Engineer: The target is a DUF2383 domain-containing protein from Halomonadaceae: MNRPVNDKNFDMVSTLYHASQGVQLSQQFSQDAKEKSDQDAQAFFDRVAQHYEDIADEARKLLKQTL

The starting design is a 94-residue minibinder: SLKRLKKRVKKLIKKLKKIVKKIKKLVKKVKDPELIRTAKSHIANAEEFYKYYEMALNSENPALVEGIIELIEDHIANLEALLKKIEESLKASQ

A model of the two together, with the target as the first chain:
Amino acid sequence: MNRPVNDKNFDMVSTLYHASQGVQLSQQFSQDAKEKSDQDAQAFFDRVAQHYEDIADEARKLLKQTL
Amino acid sequence: SLKRLKKRVKKLIKKLKKIVKKIKKLVKKVKDPELIRTAKSHIANAEEFYKYYEMALNSENPALVEGIIELIEDHIANLEALLKKIEESLKASQ
Repeated sequence: MNRPVNDKNFDMVSTLYHASQGVQLSQQFSQDAKEKSDQDAQAFFDRVAQHYEDIADEARKLLKQTL
Repeated sequence: SLKRLKKRVKKLIKKLKKIVKKIKKLVKKVKDPELIRTAKSHIANAEEFYKYYEMALNSENPALVEGIIELIEDHIANLEALLKKIEESLKASQ
């Protein structure tokens, strides 16, 4: 993704959107693992989804400080 | 539903733009240099965020859209406070 000129908030907003997509993908991967009865992969992707959610939450909190 | 959330985003973006337009008009009458600088900073910041908020309309992620609604609502509250401060400044100079 090309970085727009003079956008002070691009990096943080980009992180918010990417982490939010990461939550969706990781939840899908956890469900895929569950359908294959792979409990270790399921647990891993549940943890990854939580990490992405935490990143998205913190990015949103930081953006609120700039409004 | 996602459709309802996106409808809310559209309404909030419209409200945000309306407040910014009013601030732009009134700031031309402000005499206080610090208030002028603050208002110009808030205007520039809001105008950068329009495209970020509009990106939520293309999302298929309800949680993301809900988070964007929260951001827009907070942004509107901050601009409403700024608008009130500008209006009070203009009344004090009459």

Where do they meet?

Analyst: The binder's second helix lies against target D7 to F10, V13, Y17 and the C-terminal end, around L63 and L67. The following loop reaches target S20 and Q24, and the third helix meets target Y17, S20, R60, L63, K64 and L67. Every structure and binding effect here is computed, not measured. Each step is compared with the template, the best design so far.

Engineer: Would F49->M be preferred over the template?

Analyst: No, neither is predicted to bind better. In the second helix, F49 rests on target N9, L63 and L67. Methionine trades target L63 for V13, so a flexible hydrophobic chain seems an adequate substitute. The template keeps F49.

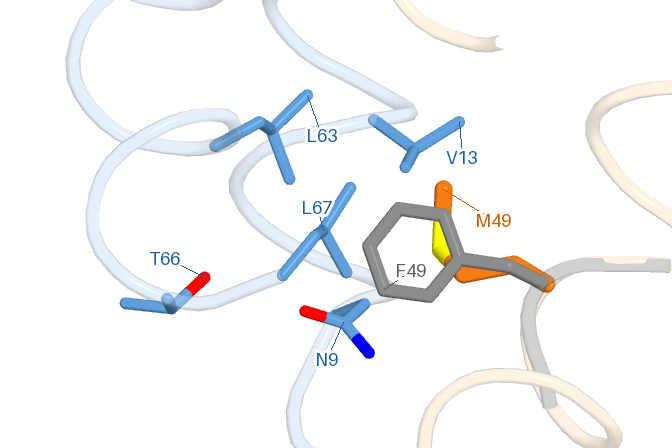
F49->M beside target N9, V13, L63 and L67, with the old side chain gray, the new one orange and the target's residues blue. Throughout, dashed lines are the polar contacts of just the one model drawn; some don't hold up in repeat predictions, and the text doesn't count them.

Engineer: Does L64->M, in the third helix, make a better binder?

Analyst: No, a poorer one is predicted. Both side chains touch target Y17 and S20, but the binder's A56 backbone loses its hydrogen bond to target Y17. Methionine may offer a less firmly shaped surface.

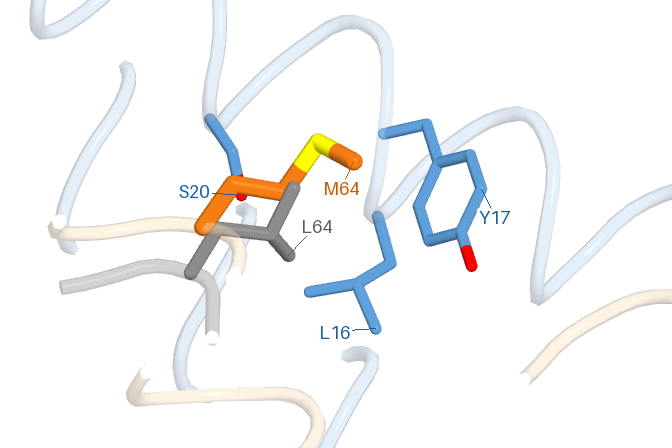
L64->M with target L16, Y17 and S20.

Engineer: What should N45->H with Y53->D do to engagement?

Analyst: Probably weaken it greatly, and the model no longer places the binder reliably. In the second helix, N45 hydrogen-bonds to target N9 and the T66 backbone, while Y53 only grazes target L67. Histidine may not fit those bonds, or aspartate may put charge in hydrophobic surroundings. The pair can't be separated.

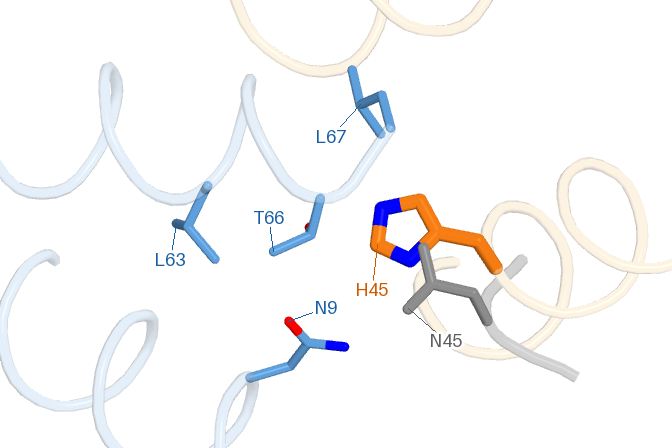
N45->H with target N9, L63, T66 and L67.

Engineer: Is H75->W worse at binding than the template?

Analyst: Yes, far worse in the prediction, with no dependable arrangement of the complex. H75, in the third helix, lies against target L67. The larger indole may not fit, though without a trustworthy structure that is a guess.

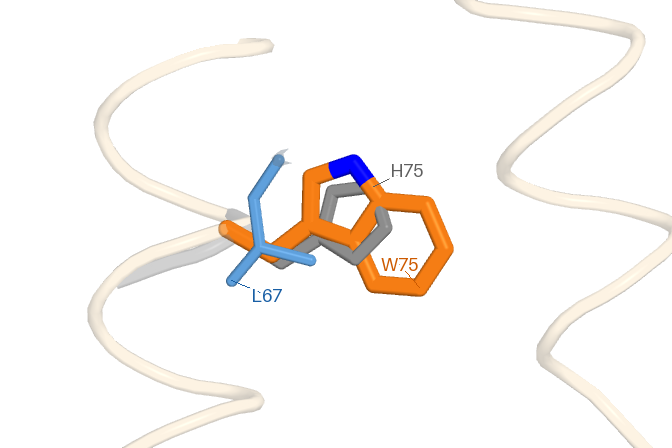
H75->W near target L67, with the variant laid onto the earlier design's pose.

Engineer: Does L64->F leave binding intact?

Analyst: Yes, and it is predicted to improve it. Phenylalanine keeps target Y17 and S20 and also reaches L16, so a broad, rigid ring seems to cover this helix face better. Binder N61 gains a hydrogen bond to target Q21, although the binder's Y52, A56 and I68 lose touch with target Y17. F64 joins the template.

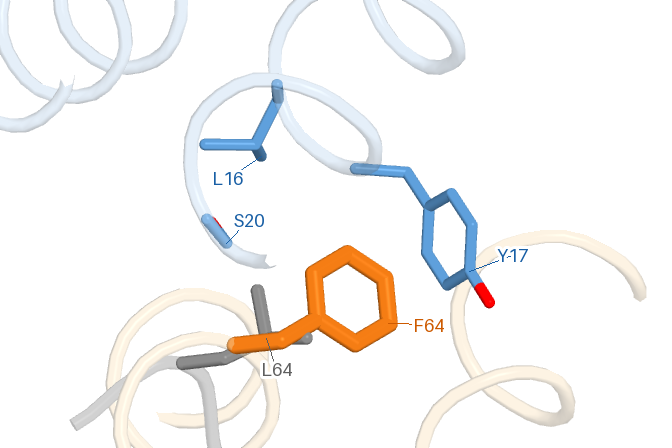
L64->F against target L16, Y17 and S20.

Engineer: Would E48->Y with G67->W be preferred?

Analyst: No, the template is expected to bind better. From the second helix, E48 hydrogen-bonds to the target's K8 and N9 backbone and N9 side chain. Tyrosine gives these up for a bond to target D7. In the third helix, tryptophan spreads over target L16, A19, S20, V23, A56 and R60, where glycine hardly reaches R60. The lost bonds may outweigh that packing, or tryptophan may itself be too bulky.

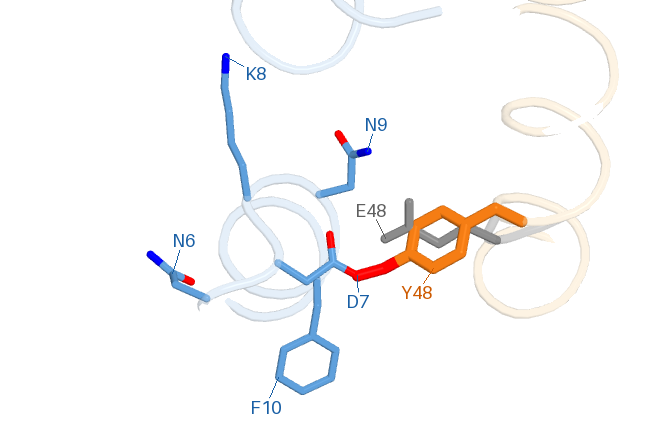
E48->Y beside the target stretch from N6 to F10.

Engineer: Does G67->I alone make a better binder?

Analyst: Yes, the prediction favors it. Isoleucine lies against target L16 and R60, plausibly filling space that glycine leaves empty, and it suits a helix better. Binder D74 gains a salt bridge to target K64 as E70 loses its own, and binder N78 bonds to the target's L67 backbone as H42 lets go. I67 is carried forward.

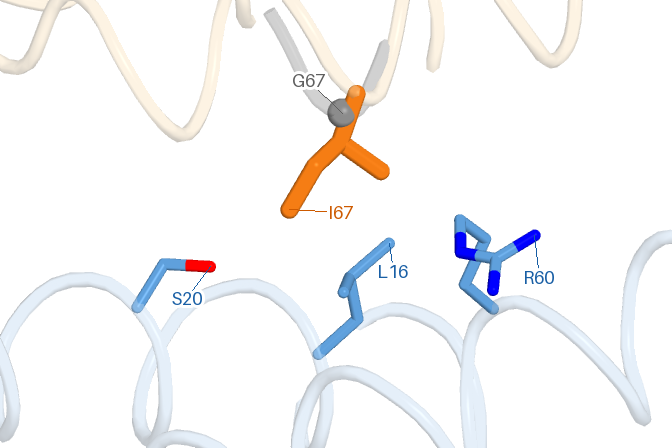
G67->I with target L16, S20 and R60.

Engineer: What follows from N61->S with F64->A?

Analyst: Probably weaker engagement. In the loop, serine keeps the hydrogen bond to the target's S20 backbone but loses Q21 and Q24. Alanine retains target Y17 and gives up L16 and S20. Both shorter side chains cover less, so either could be responsible.

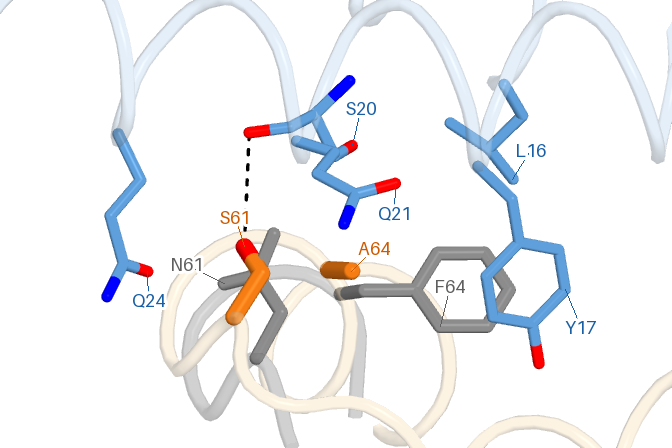
N61->S and F64->A with target L16, Y17, S20, Q21 and Q24.

Engineer: Is F64->M worse than the template?

Analyst: Yes, it is predicted to be much worse. Methionine touches target Y17 and S20 but misses L16, and contacts gained elsewhere don't compensate. Leucine also misses target L16 yet outdoes methionine, so shape and rigidity probably matter alongside reach.

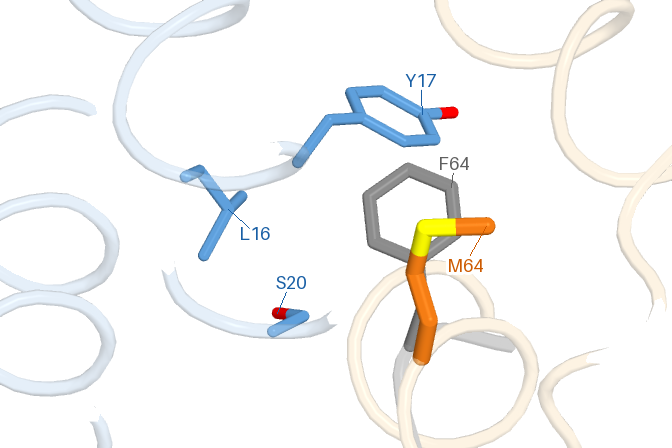
F64->M against target L16, Y17 and S20.

Engineer: Does F49->I leave binding intact?

Analyst: No, modelled binding is severely impaired, and the binder's placement becomes uncertain. Phenylalanine spans target N9, L63 and L67. Since methionine is tolerated earlier, aromaticity seems dispensable, and isoleucine may be too short or branch too near the backbone.

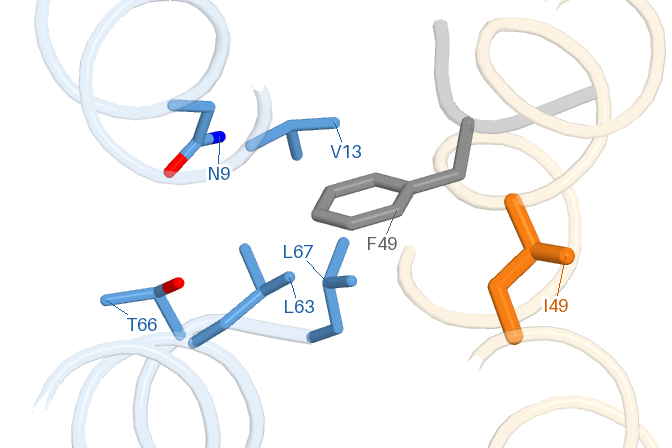
F49->I with target N9, V13, L63 and L67.

Engineer: Would H75->M be preferred?

Analyst: No, the template is predicted to bind far better. Methionine still touches target L67, but binder F49 loses target N9 and L63. Histidine's compact polar ring may help seat the neighboring side chains, though its own contact doesn't explain so large a drop.

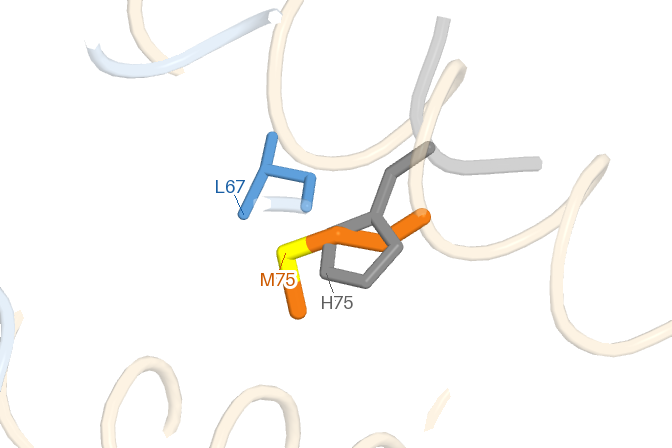
H75->M beside target L67.

Engineer: Does E48->D make a better binder?

Analyst: No, it is expected to be poorer. Aspartate loses glutamate's packing and its hydrogen bonds to target K8 and N9, and is left near the like-charged target D7. The charge is unchanged, so the shorter reach is the likely problem.

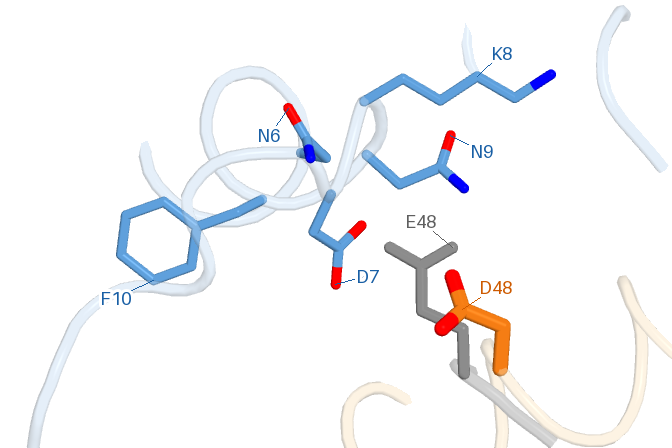
E48->D with target D7, K8 and N9.

Engineer: How should I67->D affect engagement?

Analyst: Probably no change. Aspartate still touches target L16 and R60 and adds a salt bridge to R60, which may offset the loss of hydrophobic surface. Binder E70 also takes over from D74 in pairing with target K64. The template retains I67.

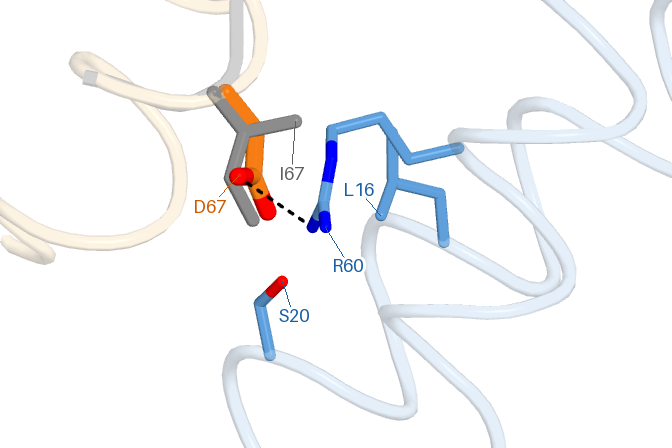
I67->D with target L16, S20 and R60.

Engineer: Is F49->T with H75->T worse than the template?

Analyst: Yes, far worse by prediction, and no reliable complex emerges. Both original rings lie against target L67, with F49 also covering target N9 and L63. Small, branched threonines probably leave that patch poorly filled, but neither can be blamed alone.

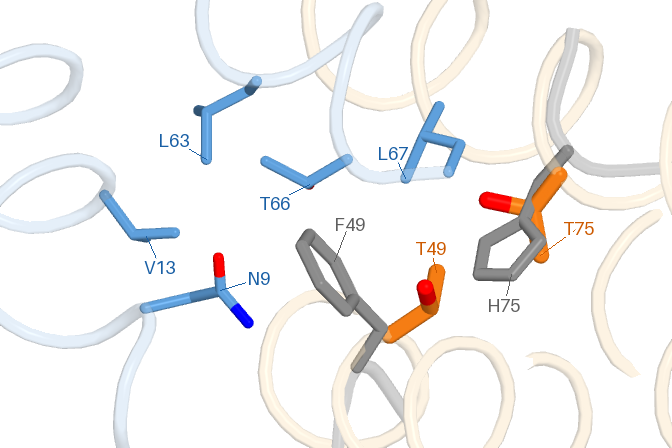
F49->T and H75->T near target N9, L63 and L67, with the variant laid onto the earlier design's pose.

Engineer: Does S59->V with D74->E leave binding intact?

Analyst: Yes, and predicted binding improves. In the loop, serine only brushes target Q21, whereas valine sets a hydrophobic side chain against target Y17. In the third helix, the longer glutamate keeps the salt bridge to target K64 and also reaches L67. The binder's E60 backbone gains a bond to target Q24. The pair shares the credit, and both enter the template.

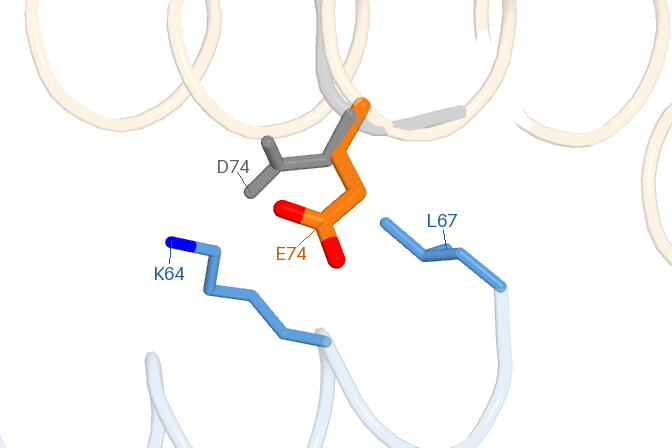
D74->E with target K64 and L67.

Engineer: Would E48->Q be preferred?

Analyst: No, the template should bind better, according to the model. Glutamine bonds to the target's N6 backbone but loses the bonds to K8 and N9, and binder Y52 loses its bond to the target's F10 backbone. Length alone seems insufficient. A carboxylate is a strong acceptor for backbone NH groups, which may outweigh repulsion from target D7.

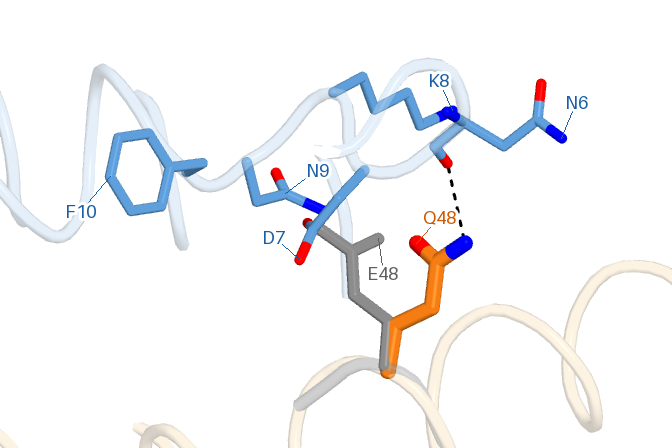
E48->Q beside target N6, D7, K8 and N9.

Engineer: Does E74->S make a better binder?

Analyst: No, they're on par in the prediction. Serine gives up the salt bridge to target K64 and scarcely touches K64 or L67. Binder E70 also pairs with that lysine, perhaps making E74 redundant. This hints that V59 matters more in the earlier gain, without proving it. E74 stays.

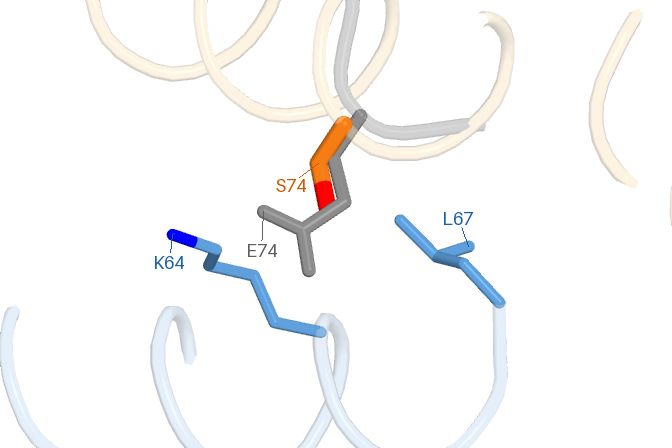
E74->S with target K64 and L67.

Engineer: What should T38->K with A81->K do?

Analyst: Probably nothing to engagement. These positions, in the second and third helices, make no lasting contact with the target before or after, so the added charges seem too remote to matter. Neither is kept.

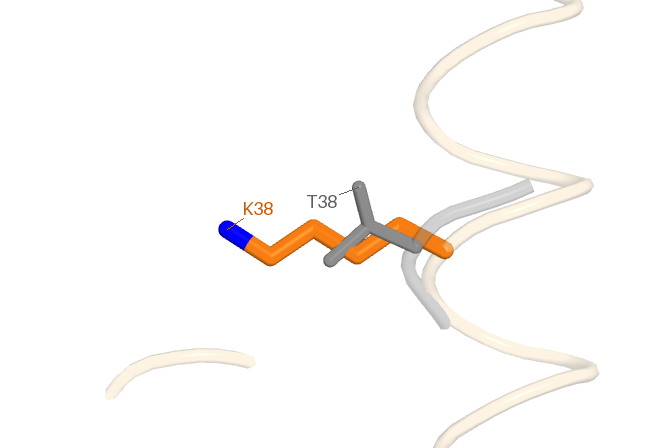
T38->K, with no target residue close enough to be drawn.

Engineer: Is E60->L with N78->K worse than the template?

Analyst: Yes, predicted binding is worse. Loop position 60 bonds to target Q24 through its backbone, which leucine preserves. In the third helix, lysine still touches target L67 but shifts asparagine's hydrogen bond from the target's L67 backbone to that of K64. Binder L71 also loses target L67. A poorer fit at the target's end is plausible, but E60->L could contribute.

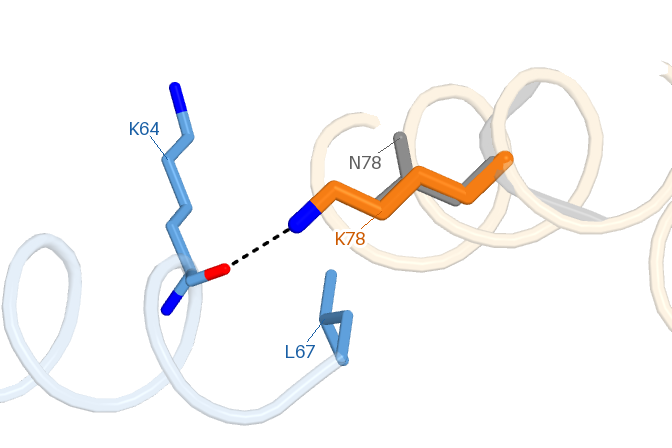
N78->K with target K64 and L67.

Engineer: Which design comes out best overall?

Analyst: The one carrying S59->V, L64->F, G67->I and D74->E. It is predicted to bind far better than the start, with a confidently modelled interface. Its sequence is: SLKRLKKRVKKLIKKLKKIVKKIKKLVKKVKDPELIRTAKSHIANAEEFYKYYEMALNVENPAFVEIIIELIEEHIANLEALLKKIEESLKASQ

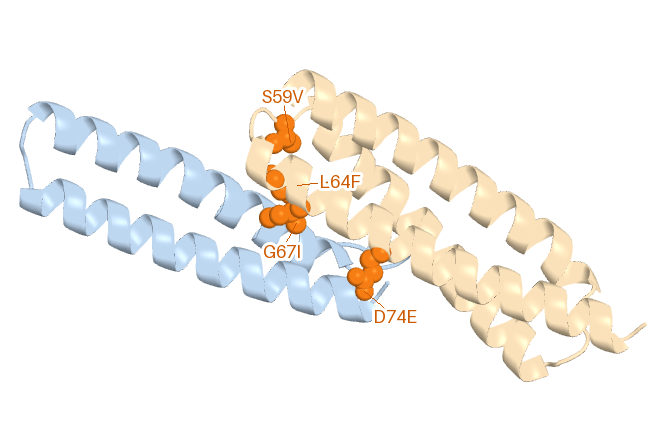
The whole final complex, with the target pale blue, the binder pale orange and the side chains that differ from the start as orange spheres.

Engineer: What does this target want from a binder?

Analyst: Against target L16, Y17 and S20, the predictions favor phenylalanine at binder position 64, over leucine and especially methionine. At binder 67, they favor a side chain that reaches target L16 and R60, with isoleucine and aspartate comparable. Beside target K8 and N9, they favor E48, as neither aspartate nor glutamine reproduces its hydrogen bonds. Around target L67, they favor H75 and phenylalanine or methionine at binder 49.

Binder V59 against target Y17, and the hydrogen-bonding N45, N61 and N78, look worth keeping, though the evidence comes only from paired substitutions. Binder positions 38, 74 and 81 appear tolerant. The predictions argue against short, branched side chains at 49, tryptophan or methionine at 75, and assuming that more contacts or a conservative substitution must be harmless.